# Designing a minibinder against a Treponema FabA-like domain protein

Our target is a FabA-like domain protein from Treponema: MECYLKQNNLGSVEDYIKHTKDWSILDGVLSFDFNKKEITCFANIDAESVFYETEYDGIYSYTGFEFIAQACGVYYGLEARLVHRQQPKFGFVLRVNNLECSEMIIPVGHRAVVHAKENLRDGAFAYFDGEVYVDDRLITKATLMLMEANSELKM

We start from this minibinder: MDKMNIDIDFSKPGVVIVNHKTKEGIKEIEIIVEDPTAYSTIEVILQMNEAVKKKSKKVILKRKKQ

Here is the predicted structure of the unmutated complex.
């Protein structure tokens, strides 16, 4: 399965989150829909992961909220470029709510599929519901509140 | 499913408090970030991971020297 961004010459995931102090943990985009305000991304979980825990040969499933947060960032970046013809304004994660994990560890050798849907945008604030699936099982879900950063971030 | 609440506020200078609770018992972890502009979310998660492994209840990320 080939990443949507590569197939459509939209660059890479890094291009949409490079503004943050974080590095990209997503490997690609599967789909997005600006009418439904949804995006689906994926990441291959392996021992090179920044979250890798050798004791468990995997990652803690609660780290899934960062996968969701980065998917929201890619959604914003795609919206800015494709709908508004603007440089993306990057968001900050202000809150993570109702984080639920069905298992504590995602083992290496699996693909995480990350869904995010924007439920509400109120000025500079947006609320996304996010889910992480492994082998079609819901592993992590959360609601995120993000604040849109203005172009005057002093860095 | 375990439930947790994580509260990260990068709009405030000073301390950021991250609380991690589960339903399996008292696994409340408080991480205090004295300067939230000095740390990324991934860096905070790495501290959270260490706290979970060590069963720590409180971690303080001190302000980086400039």
């Amino acid at each position: 399965m080939e990443c949507y961004l590569k197939q459509n010459n939209l660059g890479s995931v890094e291009d949409y989150i490079k503004h943050t102090k974080d590095w990209s943990i997503l490997d690609g985009v599967l789909s997005f829909d600006f009418n439904k305000k949804e995006i689906t991304c994926f990441a291959n979980i392996d021992a090179e992961s920044v979250f890798y825990e050798t004791e468990y040969d995997g990652i803690y499933s609660y780290t899934g909220f960062e996968f969701i947060a980065q998917a929201c960032g890619v959604y914003y970046g795609l919206e800015a470029r494709l709908v508004h013809r603007q440089q993306p304004k990057f968001g900050f994660v202000l809150r993570v709510n109702n984080l639920e994990c069905s298992e504590m560890i995602i083992p290496v050798g699996h693909r995480a599929v990350v869904h995010a849907k924007e439920n509400l945008r109120d000025g500079a604030f947006a609320y996304f519901d996010g889910e992480v699936y492994v082998d079609d099982r819901l592993i992590t879900k959360a609601t995120l509140m993000l604040m849109e950063a203005n172009s005057e971030l002093k860095m | 499913m375990d439930k947790m609440n994580i509260d990260i506020d990068f709009s405030k200078p000073g301390v950021v408090i991250v609380n991690h609770k589960t339903k399996e018992g008292i696994k409340e972890i408080e991480i205090i970030v004295e300067d939230p502009t000095a740390y990324s979310t991934i860096e905070v998660i790495l501290q959270m991971n260490e706290a979970v492994k060590k069963k720590s209840k409180k971690v303080i990320l001190k302000r980086k020297k400039q």

Every structure and every effect on binding that I describe is computed rather than measured.

## The loop leading into the helix

We begin with the binder's Thr37 to Glu. If this change is introduced, binding is predicted to stay about the same. This loop residue makes a backbone hydrogen bond to the target's Lys21 before and after, which may be why the side chain matters little. The starting design remains our incumbent, the best so far.

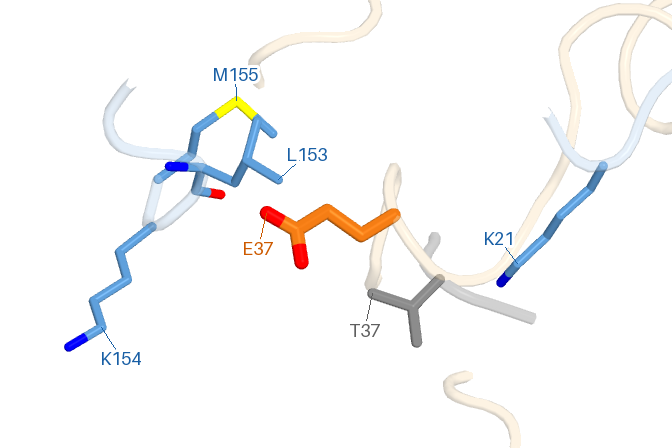
Thr37 to Glu near the target's Lys21, Lys154 and Met155, with the old side chain gray, the new one orange and target residues blue. Throughout, dashed lines are the polar contacts of just the one model drawn; the text follows the consensus of the predictions, so the two can differ.

Next door, we try Ala38 to Glu. With the incumbent as the baseline, it leaves predicted affinity about level. You might expect an acid to pair with the target's Lys21, but glutamate only grazes that residue, as alanine does. We keep the alanine.

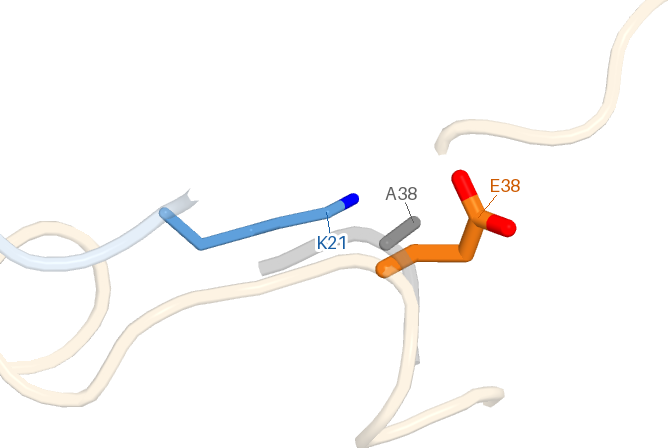
Ala38 to Glu beside the target's Lys21.

## The helix and the first strand

With Asn5 to Arg, Thr37 to Ile and Met48 to Gln in place, predicted binding is weaker than for the incumbent. Asn5, on the binder's first strand, only brushes the target's Asn98, while Met48, on the helix, rests against the target's Tyr62. Polar glutamine may suit that ring less well, but this candidate cannot be placed reliably on the target, so I can't single out a cause.

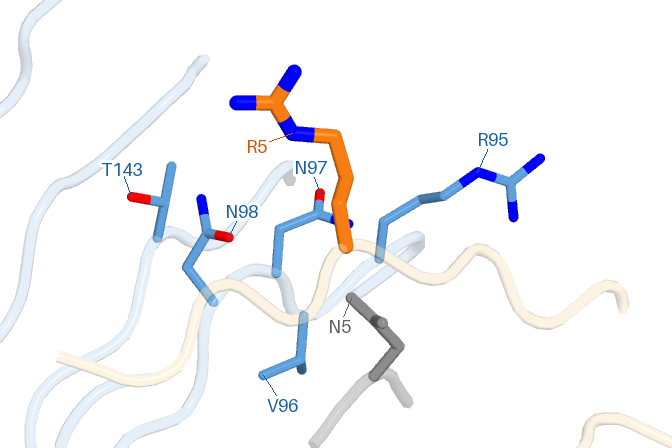
Asn5 to Arg, laid onto the earlier pose, near the target's Arg95, Val96, Asn97 and Asn98.

Now take Ile8 to Gly, Asp9 to Glu and Thr41 to Lys. Modelled binding worsens, and no dependable pose emerges. In the incumbent, Ile8 and Thr41 lie against the target's Phe65, and Thr41 also meets its Asp22 and Glu66. Glycine removes a hydrophobic side chain and tends to loosen a strand, while lysine may be too long for the start of the helix. Either could contribute.

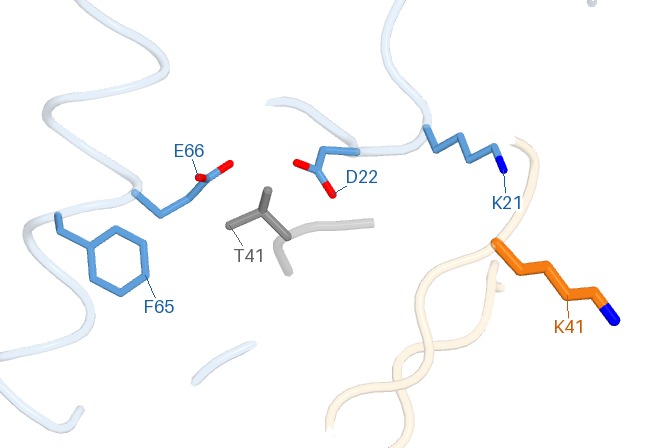
Thr41 to Lys, laid onto the earlier pose, among the target's Lys21, Asp22, Phe65 and Glu66.

If we introduce Phe10 to Met, Ile45 to Thr and Leu46 to Val, binding is expected to weaken sharply. The binder's Phe10 only skims the target at this stage. Its Ile45, however, sits among the target's Phe51, Thr63, Phe65 and Glu66, and its Leu46 covers the target's Val50 and Phe51. Smaller side chains plausibly leave this largely hydrophobic patch underfilled, though there is no trustworthy pose to check.

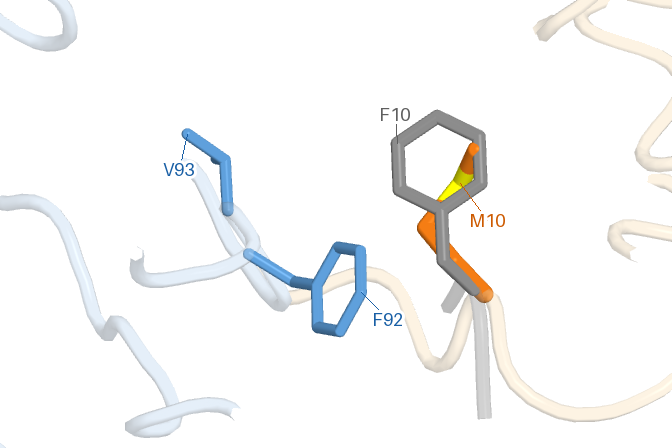
Phe10 to Met, laid onto the earlier pose, near the target's Phe92 and Val93.

## The rim of the interface

Our next candidate combines Asn5 to Ser, Ser11 to Thr and Glu28 to Arg. Against the incumbent, it raises predicted affinity. The binder's Ser11 has no lasting target contact, but threonine in that loop settles against the target's Leu94, perhaps helped by its extra methyl group. Ser5 hardly reaches the target, and Arg28 makes no steady contact. Elsewhere, the binder's Glu50 no longer sits close to the target's like-charged Glu53. We can't divide the credit, and we carry all three changes forward.

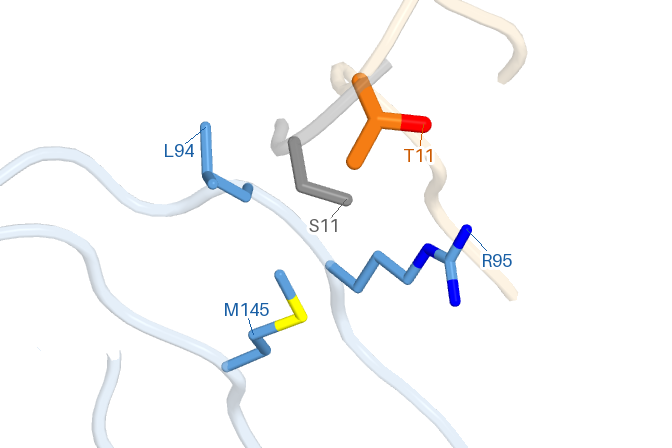
Ser11 to Thr near the target's Leu94, Arg95 and Met145, with the old binder laid onto the new pose.

With His20 to Leu, Lys23 to Glu and Lys54 to Asn added, computed binding is stronger than for that new incumbent. His20, on the binder's second strand, touches the target's Met104, yet none of the replacements holds a target contact. The binder's Phe10 gains packing against the target's Phe65, while its Met4, Asp9 and Met48 lose some packing. The effect may be indirect, since the contacts don't settle it. All three changes stay.

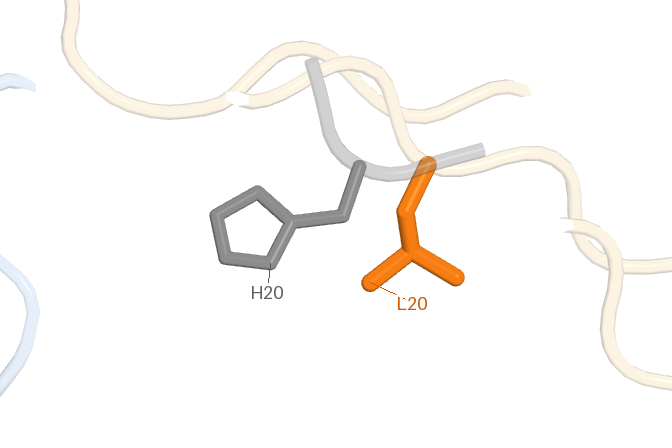
His20 to Leu, with the old binder laid onto the new pose and no target residue close enough to draw.

## The helix face and the amino terminus

Consider Asp7 to Pro, Ile42 to Phe and Leu46 to Phe. Predicted binding worsens greatly. The new rings on the helix still reach the target's Trp23, Val50 and Phe51. On the strand, though, proline gives up Asp7's hydrogen bond to the backbone of the target's Asn98, and the binder's Ile6 loses its backbone pairing with the target's Leu99 and its packing there and on Tyr62. I suspect proline distorts the strand, although crowding by the rings could contribute.

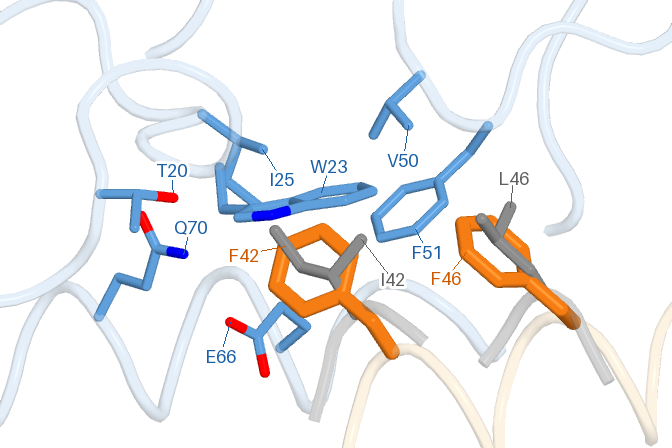
Ile42 to Phe and Leu46 to Phe among the target's Trp23, Ile25, Val50, Phe51 and Glu66.

If we instead introduce Asp2 to Pro, Ser40 to Tyr and Leu46 to Tyr, binding is predicted to remain much the same. Tyr46 lies against the target's Trp23 and Phe51 and hydrogen bonds to the backbone of its Val50. Pro2 meets the target's Glu100, and Tyr40 finds no steady partner. The binder's Ile42 and Lys53 lose some packing, so gains and losses may cancel. The incumbent stands.

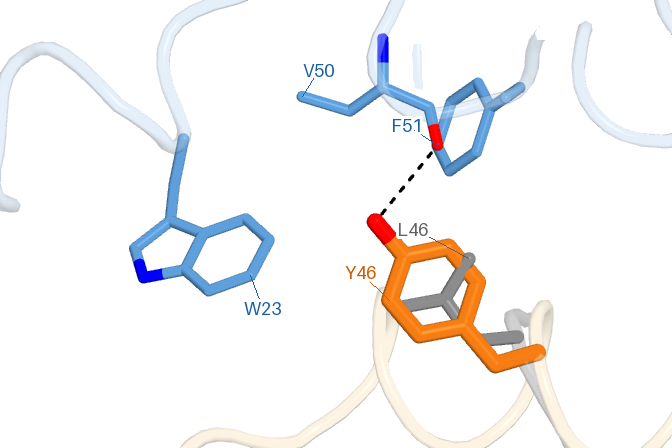
Leu46 to Tyr beside the target's Trp23, Val50 and Phe51.

What about Asp2 to Gln, Met4 to Trp and Met48 to Tyr? Relative to the incumbent, they lower predicted affinity substantially. Position 2 stays peripheral, position 4 trades the target's Met104 for its Cys101, and Tyr48 still touches the target's Tyr62. Farther along the helix, Val52 lets go of the target's Tyr60 and Tyr62, and Lys53 also leaves that Tyr60. The bulkier rings may be levering this end of the helix away.

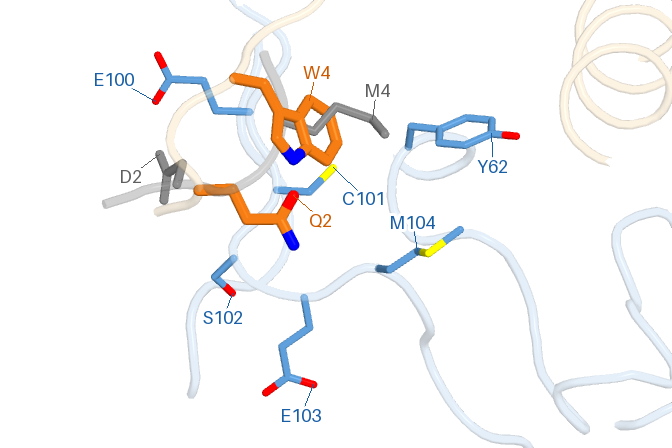
Met4 to Trp and Asp2 to Gln near the target's Tyr62 and Glu100 through Met104.

With Met4 to Leu, Phe10 to Gln and Asn49 to Arg in place, modelled binding is far weaker than for the incumbent. The new pose is uncertain, so consider what is replaced. The binder's Phe10 nestles against the target's Phe65, Val93 and Leu94. Its Asn49 fits against the target's Tyr60 and Tyr62, hydrogen bonding to the latter. Glutamine would give up aromatic packing, and arginine may be too long for asparagine's place.

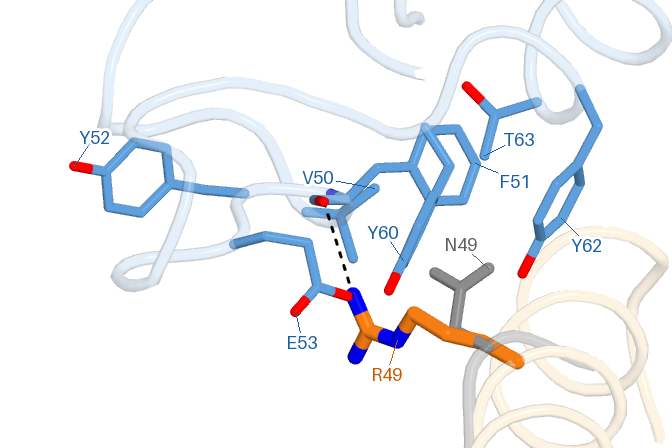
Asn49 to Arg near the target's Phe51, Glu53, Tyr60 and Tyr62.

## The strands and their neighbouring loops

Now a single change, Val33 to Ile. Predicted binding improves. This residue sits on the binder's third strand, and neither side chain is in steady contact with the target. The extra carbon might firm up the binder's own fold, but the contacts offer no explanation. Ile33 joins the incumbent.

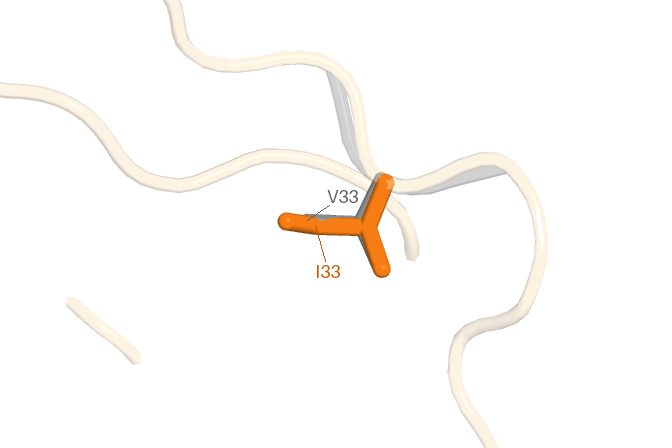
Val33 to Ile, with no target residue close enough to draw.

If we introduce Thr11 to Ile, binding is expected to weaken a great deal. Both side chains touch the target's Leu94. Yet the binder's Phe10 loses the target's Phe65, and its Ile6 loses backbone pairing with the target's Asn98, even as Met4 and Met48 on the binder gain packing. Threonine's hydroxyl or its smaller size may help seat this loop and the strand before it.

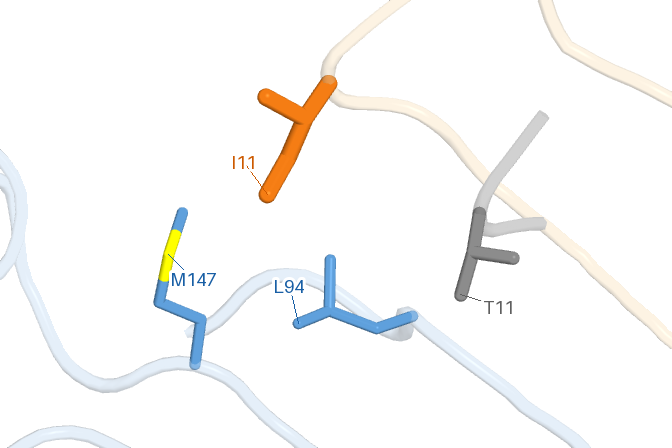
Thr11 to Ile near the target's Leu94 and Met147, with the old binder laid onto the new pose.

Next come Ile8 to Phe, Thr11 to Ala and Leu46 to Lys. With the incumbent as the baseline, they lower computed affinity steeply. Phe8 and Lys46 keep their predecessors' partners, although lysine brings a charge to the target's hydrophobic Val50 and Phe51. Ala11 no longer holds the target's Leu94, and the binder's Phe10 loses the target's Phe65 and Val93, possibly displaced by the new ring. The binder's Glu50 also approaches the target's Glu53 again. Any of these could hurt.

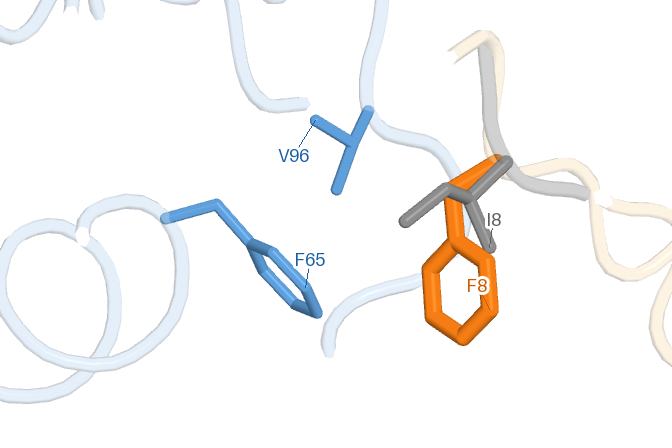
Ile8 to Phe beside the target's Phe65 and Val96.

With Asp9 to Glu, Ser40 to Tyr and Leu46 to Ile in place, predicted binding is much weaker than for the incumbent. Glu9 preserves the salt bridge to the target's Arg95. Tyr40 reaches the target's Trp23, Lys154 and Met155, but binder positions 40 and 41 stop hydrogen bonding to the target's Asp22. Ile46 loses the target's Phe51. Since Tyr40 also appears in an earlier candidate that comes out level, the cost may depend on its companions.

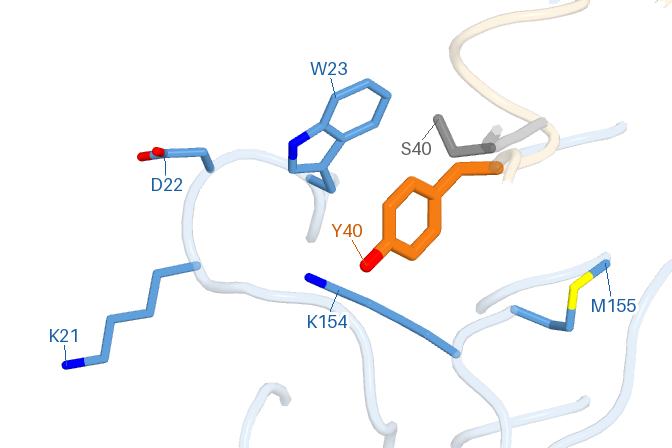
Ser40 to Tyr among the target's Asp22, Trp23, Lys154 and Met155.

Take Ile6 to Val, Ile8 to Asn and Ala38 to Ser. Modelled binding worsens severely. In the incumbent, Ile6 pairs with the backbone of the target's Asn98 and Leu99, Ile8 pairs with its Val96, and their side chains reach its Tyr62 and Phe65. None of the replacements keeps a steady contact, and the binder shifts, its own Lys21 now pairing with the target's Cys101. The isoleucines probably help hold the strand in register.

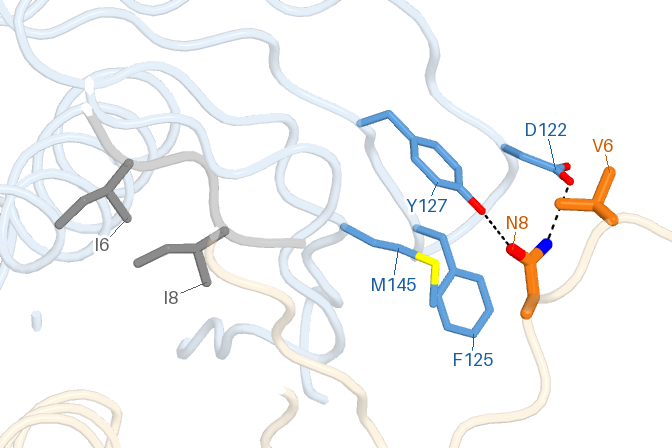
Ile8 to Asn and Ile6 to Val near the target's Asp122, Phe125, Tyr127 and Met145, with the old binder laid onto the new pose.

If we introduce Met4 to Gln, Phe10 to Ile and Ile42 to Met, binding is predicted to weaken greatly. Gln4 touches the target's Cys101. Ile10 keeps its backbone bond to the target's Leu94 but loses Phe65 and Val93. Met42 gains the target's His19 while losing Asp22 and Val50, and the binder's Thr41 stops hydrogen bonding to that aspartate. Positions 10 and 42 stay hydrophobic, so shape appears to matter too. We keep the incumbent.

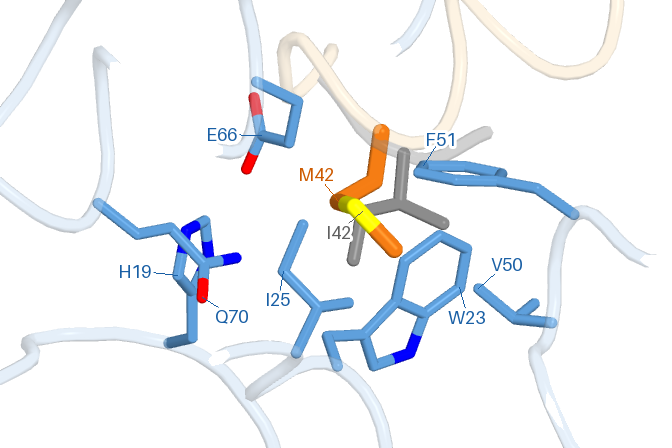
Ile42 to Met among the target's His19, Trp23, Val50, Phe51 and Glu66.

## The whole interface

Our best design carries Asn5 to Ser, Ser11 to Thr, His20 to Leu, Lys23 to Glu, Glu28 to Arg, Val33 to Ile and Lys54 to Asn. It is predicted to bind far better than the starting design, with a confidently modelled interface.

Here is its sequence: MDKMSIDIDFTKPGVVIVNLKTEEGIKRIEIIIEDPTAYSTIEVILQMNEAVKNKSKKVILKRKKQ

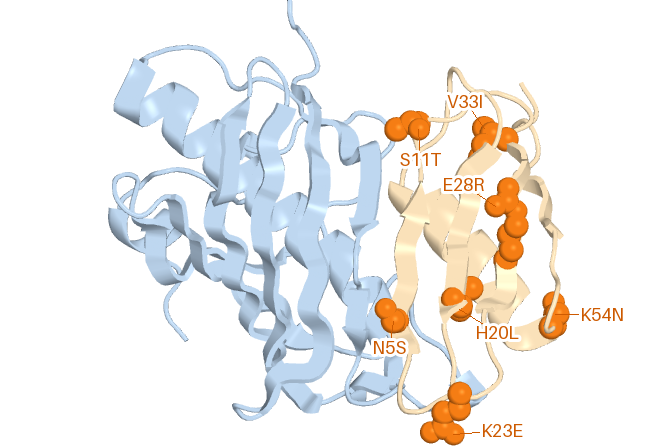
The whole final complex, with the target pale blue, the binder pale orange and side chains that differ from the start as orange spheres.

So what does this target want? The predictions favor a binder strand and loop that pair with the target's backbone between Leu94 and Leu99. On the binder, that means isoleucines at 6 and 8, a hydrogen-bonding aspartate at 7, an acid at 9 facing the target's Arg95, phenylalanine at 10 and threonine at 11.

They also favor a helix whose Ile42, Ile45 and Leu46 cover the hydrophobic patch around the target's Phe51, though tyrosine at 46 is tolerated in one combination. At one end, the binder's Ser40 and Thr41 hydrogen bond to the target's Asp22. At the other, its Met48, Asn49 and Val52 meet the surface formed by the target's Tyr60 and Tyr62, and its Lys53 forms a salt bridge with the target's Glu53.

The predictions argue most directly against isoleucine at binder position 11. From grouped changes, and so less firmly, they discourage proline or glycine in the pairing strand, smaller or polar replacements for the hydrophobic anchors, and extra bulk near the target's Tyr62. They favor keeping that core intact while exploring its rim and the positions that make no steady contact with the target.